The target was a DsbA family protein from Streptantibioticus silvisoli.

Target sequence: MNDAPRNDAASPAVLEFWCELQCTDCRASLEDLRALRARYGDALDIRLRHFPLAKHAQAYPAAEAAEEAFTQGAGWPFTEAVLSRAEELASGGQRLLVKIAEEVGLDAEELDTALVDGRHMLTVDADEAEGRAIGVTGTPTYVIDGVRLDGGQNMEGLRERIEEIADRLLGRA

Starting binder sequence: QPLSNIPLSEAAIAQIRRRFREIVFLLGGTEEEFEFLYNNLEALDELIEEVAENGEDYGLEEHQYKFIVKRLRVVKRLRQAQ

Predicted structure:
């Protein structure tokens, strides 16, 4: 029996996490992301989207480093480690990013090279441009099913709202 | 490394162009100089070499002008691919 709104396609629901790696509110969001991942597994595809804030000098290099970490297959472990040390990033800069890459088992020399040659700058710029086009003005911001959920001043109930939308998309509501 | 051949949206191109414009103004350039540099790869190469060699003359610390050089090189690679 086909239940509306059941989706017969094999595609997962997509949650975009618009993030800036020096942002302590984004670090606070890690608890919610872990809970969502535990609840939905592969049914919910959580995607990192870059929105580096101009006021944070290391946000842009950190976004480049996260992209390299995803290329090497350990993007989320790296991103979470950087967010966990967000306050250290202002003084630690590139050296801290390379040290974290080593700690999580990445090729840290290649990540250091990626921070120098700018190979990920177009990806980061494209993310920022898309974020602005859909109305992202701060971090964290979540997007699911075209619904933008601003996390900064409205963190209460945010995970429940995401779950409500995800359950509807996956036919579990 | 060569840039990926992924198509960029109009918004992404505008953002990249805006970031480049900001750099030209930071370096003391004019709107006309920005337009010229954006459309002239040889002139852009000369700017890259100038900032790499003489970044301190613009009042920039080493990490600042190295980041600017990195961004200018990425803009050059983008323009070459177009």

All structures and binding outcomes described here were predicted computationally, and none was measured.

## Candidate 1: position 12

The first candidate changed alanine 12 to tyrosine in the binder's first helix, where alanine had rested against the target's Ala126. Predicted binding fell sharply relative to the starting design, which remained the running best. No reliable bound arrangement emerged, so the cause was uncertain, although tyrosine may have fitted this site poorly.

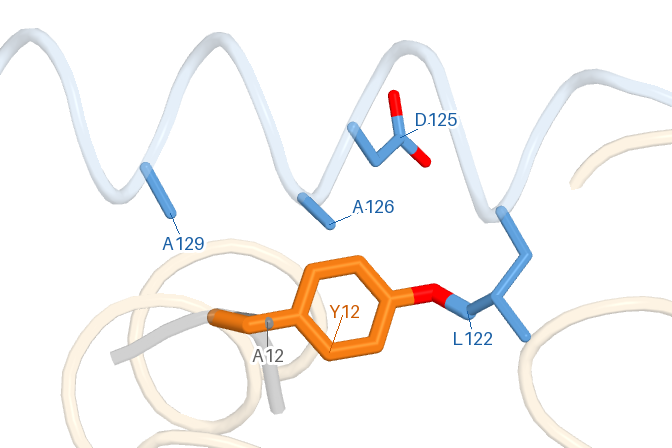
Alanine 12 to tyrosine, with the old side chain in gray, the new one in orange and target residues Leu122, Asp125, Ala126 and Ala129 in blue. Dashes in these pictures mark polar contacts in a single prediction; the discussion ignores those that don't recur across predictions.

## Candidate 2: positions 11 and 70

This candidate combined alanine 11 to asparagine with lysine 70 to phenylalanine. Ala11 had only grazed the target's Ala129. Lys70, in the fourth helix, had formed a salt bridge with target Glu64, hydrogen-bonded to the Leu115 backbone and lain against Val116, Asp117, Gly118 and Met121. The prediction amounted to a major setback, and the complex could not be modelled with confidence. Phenylalanine cannot supply lysine's polar interactions, a plausible cause, though the two mutations were not separated.

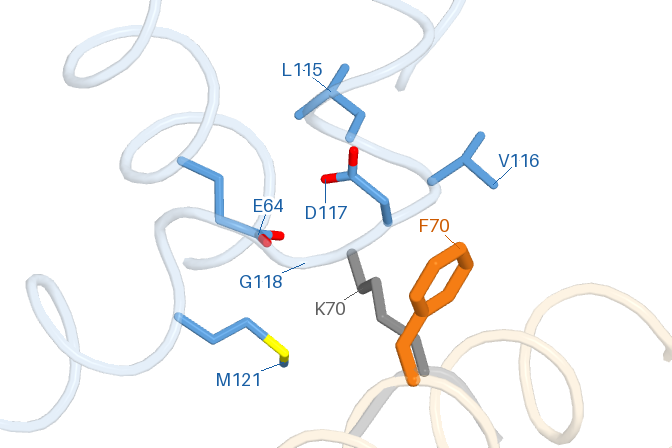
Lysine 70 to phenylalanine, overlaid on the earlier design's pose, with target Glu64, Leu115 to Gly118 and Met121.

## Candidate 3: position 19

Arginine 19 to tyrosine replaced a first-helix residue that had formed a salt bridge with the target's Glu128. There was reason to expect weaker binding than with the running best. Tyr19 hydrogen-bonded to Glu128 and leaned on target Asp125, but these neutral contacts apparently did not make up for the lost charge pair.

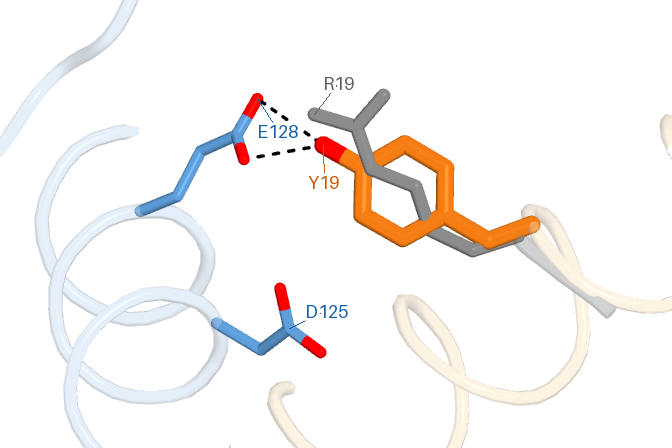
Arginine 19 to tyrosine, beside target Asp125 and Glu128.

## Candidate 4: positions 19 and 66

Here arginine 19 to glutamate accompanied lysine 66 to tyrosine. Arg19 had paired with target Glu128, while Lys66, in the fourth helix, had no consistent partner on the target. Modelled binding was severely impaired, with no dependable placement of the binder. Glu19 may have been repelled by the target's Glu128 and Asp125, although Tyr66 could also have contributed.

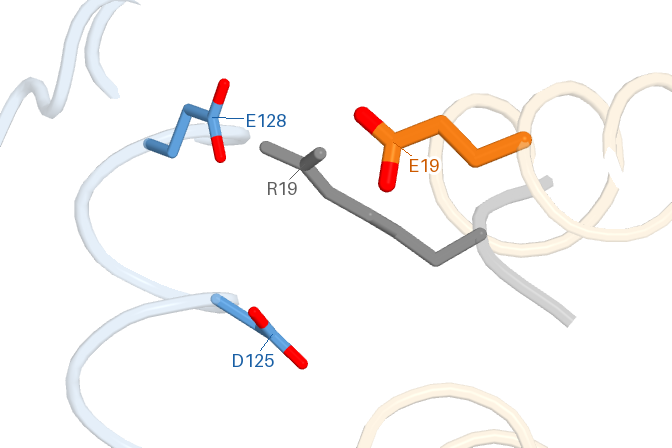
Arginine 19 to glutamate, near target Asp125 and Glu128.

## Candidate 5: positions 66 and 67

Lysine 66 to alanine was paired with phenylalanine 67 to arginine. Lys66 had made no lasting contact, but Phe67 had packed against the target's Tyr60 and Met121. Affinity was predicted to decrease greatly, and the binding mode was unresolved. Placing a charge on that hydrophobic patch seemed the likelier cause, though neither mutation was tried alone.

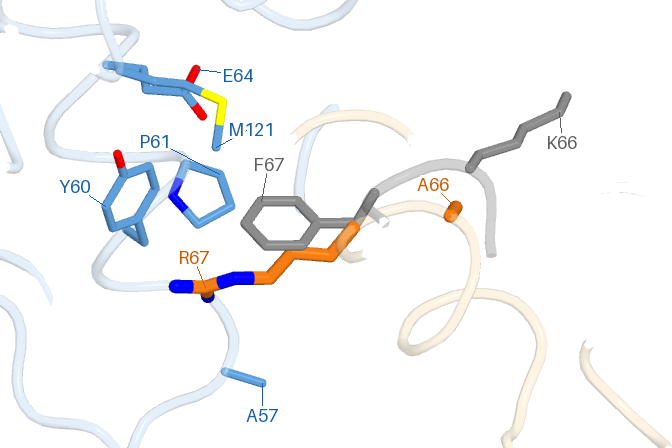
Phenylalanine 67 to arginine and lysine 66 to alanine, with target Ala57, Tyr60, Pro61, Glu64 and Met121.

## Candidate 6: position 19

Arginine 19 to phenylalanine again altered the salt-bridge partner of target Glu128. Computed binding went down against the running best. Phe19 touched only the target's Asp125. Elsewhere, binder Leu3 moved from target Leu122 to Arg119, and binder Arg77 lost its hydrogen bond to the Asp117 backbone. Together with the earlier substitutions, this suggested that position 19 benefited from a positive charge.

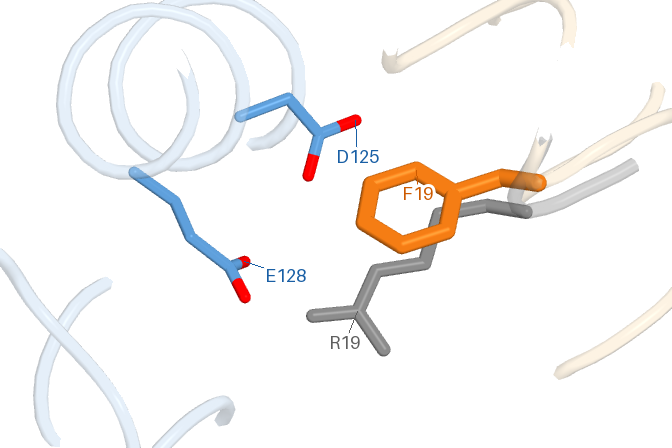
Arginine 19 to phenylalanine, beside target Asp125 and Glu128.

## Candidate 7: position 70

Lysine 70 to glutamate reversed the charge that had engaged the target's Glu64 and Leu115 backbone. The result was a large predicted setback, without a credible bound structure. Glutamate would face a like charge at Glu64 and could not donate a hydrogen bond to the backbone. This single mutation supported the inference that the site needed lysine's positively charged tip.

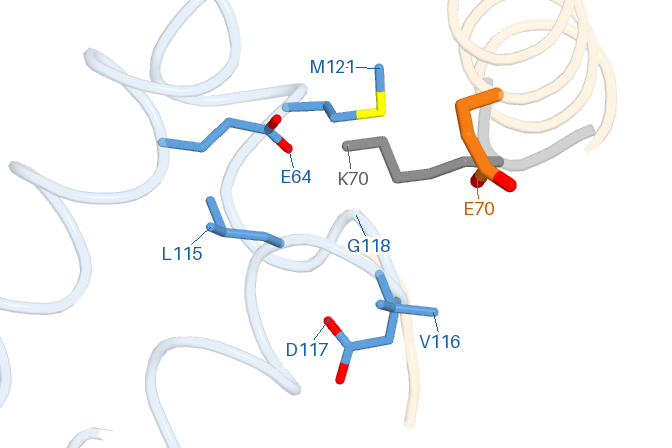
Lysine 70 to glutamate, with target Glu64, Leu115 to Gly118 and Met121.

## Candidate 8: positions 12 and 71

This candidate joined alanine 12 to glutamate with arginine 71 to proline. Ala12 had touched target Ala126. Arg71, in the fourth helix, had hydrogen-bonded to target Tyr60, packed against Met121 and formed a salt bridge with Asp125. Much weaker binding was expected, and the binder found no well-defined position. Proline would forfeit those polar interactions and might distort the helix, while Glu12 added negative charge near an acidic surface. Either could have been responsible.

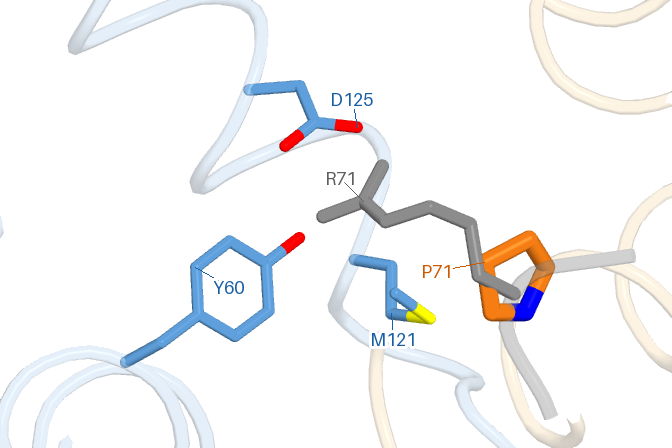
Arginine 71 to proline, with target Tyr60, Met121 and Asp125.

## Candidate 9: position 67

Phenylalanine 67 to methionine exchanged the ring lying on target Tyr60 and Met121 for a flexible hydrophobic chain. Binding was heavily impaired in the prediction, which yielded no trustworthy complex. Hydrophobicity alone thus seemed insufficient, and the patch probably favored phenylalanine's broad, rigid face.

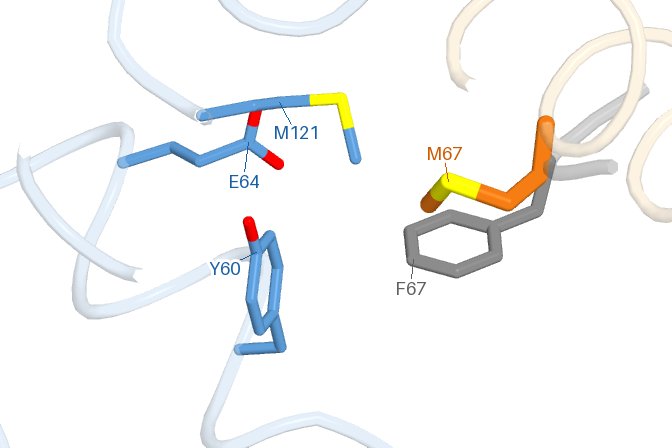
Phenylalanine 67 to methionine, with target Tyr60, Glu64 and Met121.

## Candidate 10: positions 12 and 15

Alanine 12 to histidine came with glutamine 15 to tyrosine, both in the first helix. Ala12 had touched target Ala126, while Gln15 had hydrogen-bonded to Glu128 and rested on Ala129. Affinity was predicted to increase, and this candidate became the running best.

His12 kept the Ala126 contact and reached target Glu130, with which it formed a hydrogen bond. Tyr15 spread across the target's Asp125, Glu128, Ala129 and Arg132, hydrogen-bonding to Glu128 and Arg132. Binder Ser4 also gained a backbone-to-backbone hydrogen bond with target Arg119. Fuller coverage of the target helix probably helped, but neither mutation could be credited individually. Position 12 evidently could hold a ring, at least in this pairing.

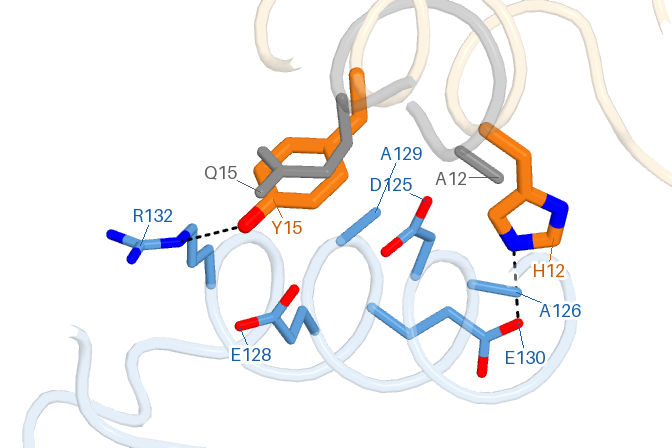
Glutamine 15 to tyrosine and alanine 12 to histidine, with target Asp125, Ala126, Glu128, Ala129, Glu130 and Arg132.

## Candidate 11: position 71

Arginine 71 to lysine retained the charge of the residue that engaged target Tyr60, Met121 and Asp125. Predicted binding dropped far below that of the running best. Lys71 made the same kinds of contact, but the binder shifted, losing the bond from its Ser4 to target Arg119 and the packing of its Leu78 on target Leu122. Arginine's longer reach and flat end group may have held the binder in register.

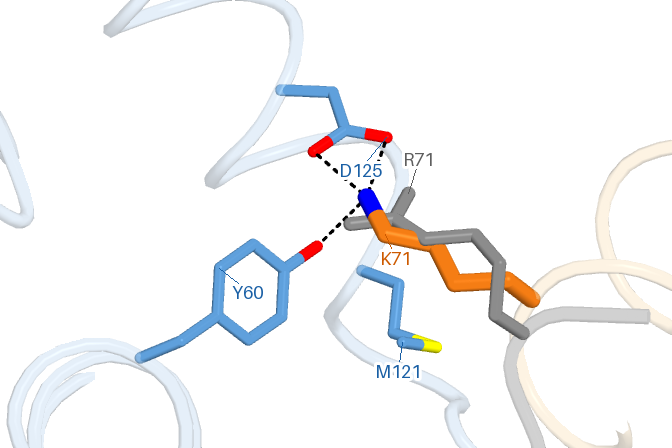
Arginine 71 to lysine, with target Tyr60, Met121 and Asp125.

## Candidate 12: positions 67 and 71

Phenylalanine 67 to histidine was combined with arginine 71 to lysine. Both original residues had lain on target Tyr60 and Met121, and Arg71 had also paired with Asp125. The modelled outcome was a severe setback, leaving the bound arrangement uncertain. Histidine's smaller, more polar ring may have suited the patch poorly, but Lys71 alone had already been very costly.

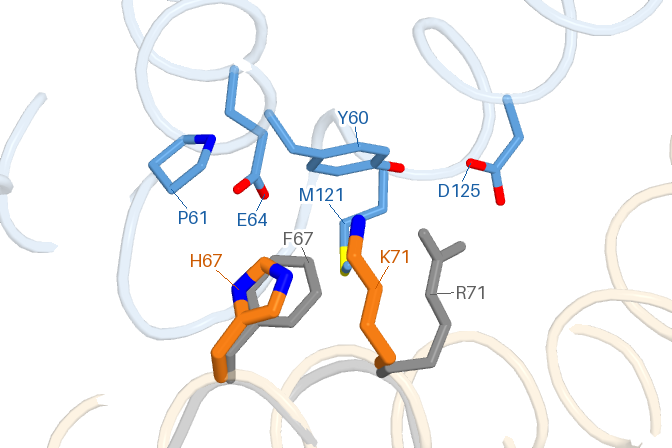
Arginine 71 to lysine and phenylalanine 67 to histidine, overlaid on the earlier design's pose, with target Tyr60, Pro61, Glu64, Met121 and Asp125.

## Candidate 13: position 15

Tyrosine 15 to phenylalanine removed the hydroxyl from a residue that had hydrogen-bonded to target Glu128 and Arg132 and covered Asp125 and Ala129. There was reason to expect stronger binding, and the candidate became the running best. Phe15 kept the packing without the hydrogen bonds, suggesting that the ring mattered more than the hydroxyl. The contacts did not readily explain the gain, since binder Arg19 now approached the like-charged target Arg132, and binder Leu78 lost touch with Leu122.

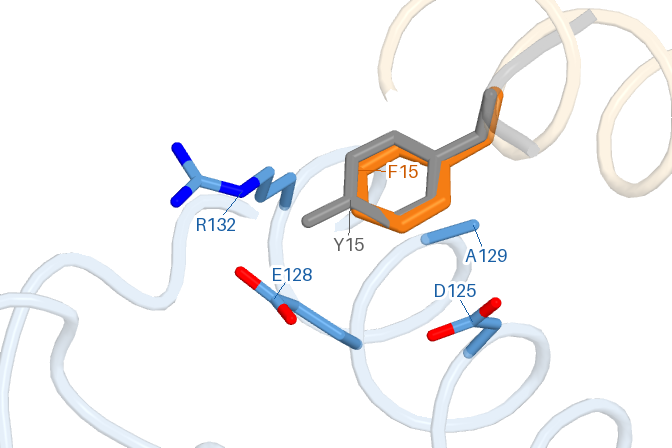
Tyrosine 15 to phenylalanine, with target Asp125, Glu128, Ala129 and Arg132.

## Candidate 14: positions 16 and 71

Isoleucine 16 to valine accompanied arginine 71 to phenylalanine. Ile16, in the first helix, had packed on target Leu122 and Asp125, while Arg71 had engaged Tyr60, Met121 and Asp125. Computed binding was greatly impaired, and no convincing complex formed. Losing arginine fitted the earlier results at position 71, although the shorter valine might also have loosened the packing.

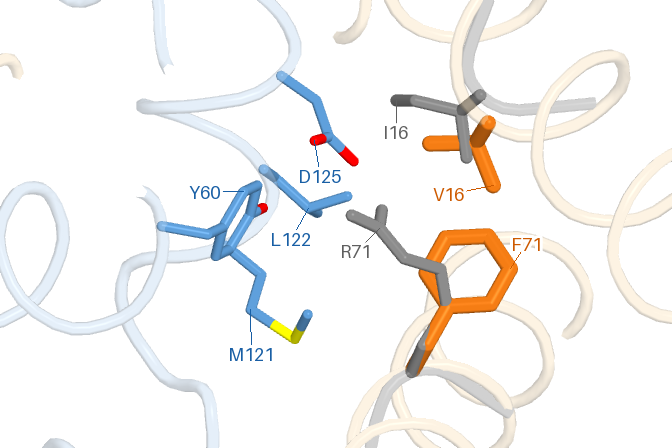
Arginine 71 to phenylalanine and isoleucine 16 to valine, overlaid on the earlier design's pose, with target Tyr60, Met121, Leu122 and Asp125.

## Candidate 15: position 6

Isoleucine 6 to tyrosine altered the binder's N-terminal loop, where isoleucine had touched target Thr123. Affinity was predicted to rise, making this the running best. Tyr6 lay against the target's Ala126 and hydrogen-bonded to both the backbone and side chain of Asp127. Binder Ser4 lost its bond to target Arg119 but gained packing on Leu122, while binder Asn5 formed hydrogen bonds with target Glu67 and, through its backbone, Thr123. A long side chain with a polar tip probably anchored the loop better.

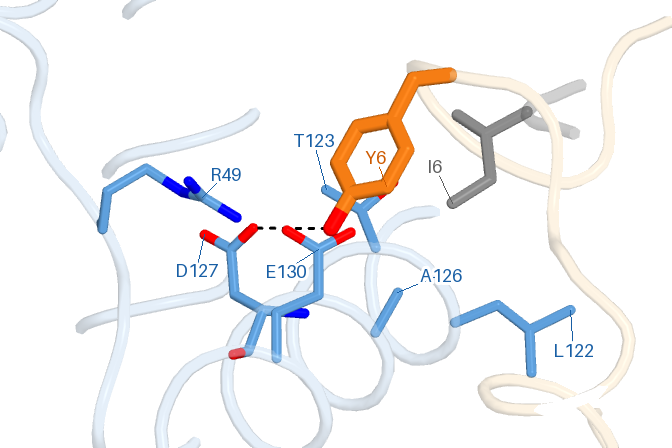
Isoleucine 6 to tyrosine, with target Arg49, Leu122, Thr123, Ala126, Asp127 and Glu130.

## The resulting design

Candidate 15 was the best overall, carrying Tyr6, His12 and Phe15. Its interface was modelled with confidence, and its predicted binding far exceeded that of the starting design.

Final binder sequence: QPLSNYPLSEAHIAFIRRRFREIVFLLGGTEEEFEFLYNNLEALDELIEEVAENGEDYGLEEHQYKFIVKRLRVVKRLRQAQ

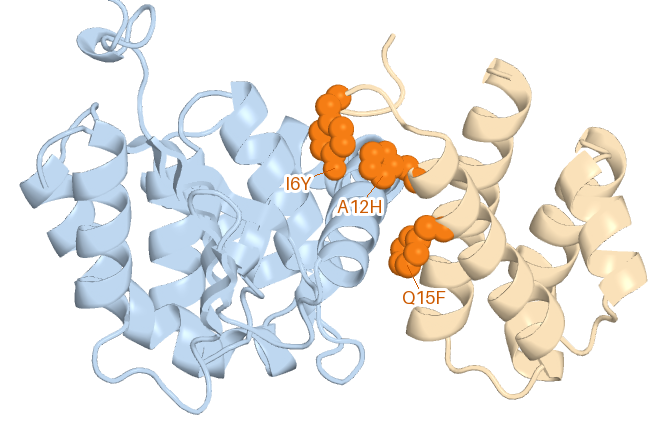
The final complex, with the target in pale blue, the binder in pale orange and side chains that differ from the start as orange spheres.

The predictions favored keeping the core of the binder's fourth helix: Phe67 against target Tyr60 and Met121, Lys70 against Glu64 and the Leu115 backbone, and Arg71 between Tyr60 and Asp125. The binder's Leu3, Leu8, Ile16, Val74 and Leu78 surrounded target Leu122 with hydrophobic side chains, though none was tested alone.

In the first helix, the predictions favored arginine at 19 opposite target Glu128, phenylalanine at 15 over Ala129 and, alongside that ring, histidine at 12 near Glu130. In the loop, they favored tyrosine at 6 reaching target Asp127. They argued against tyrosine at 12, neutral rings at 19, acidic residues facing the target's carboxylates, and even seemingly conservative replacements of Phe67 or Arg71.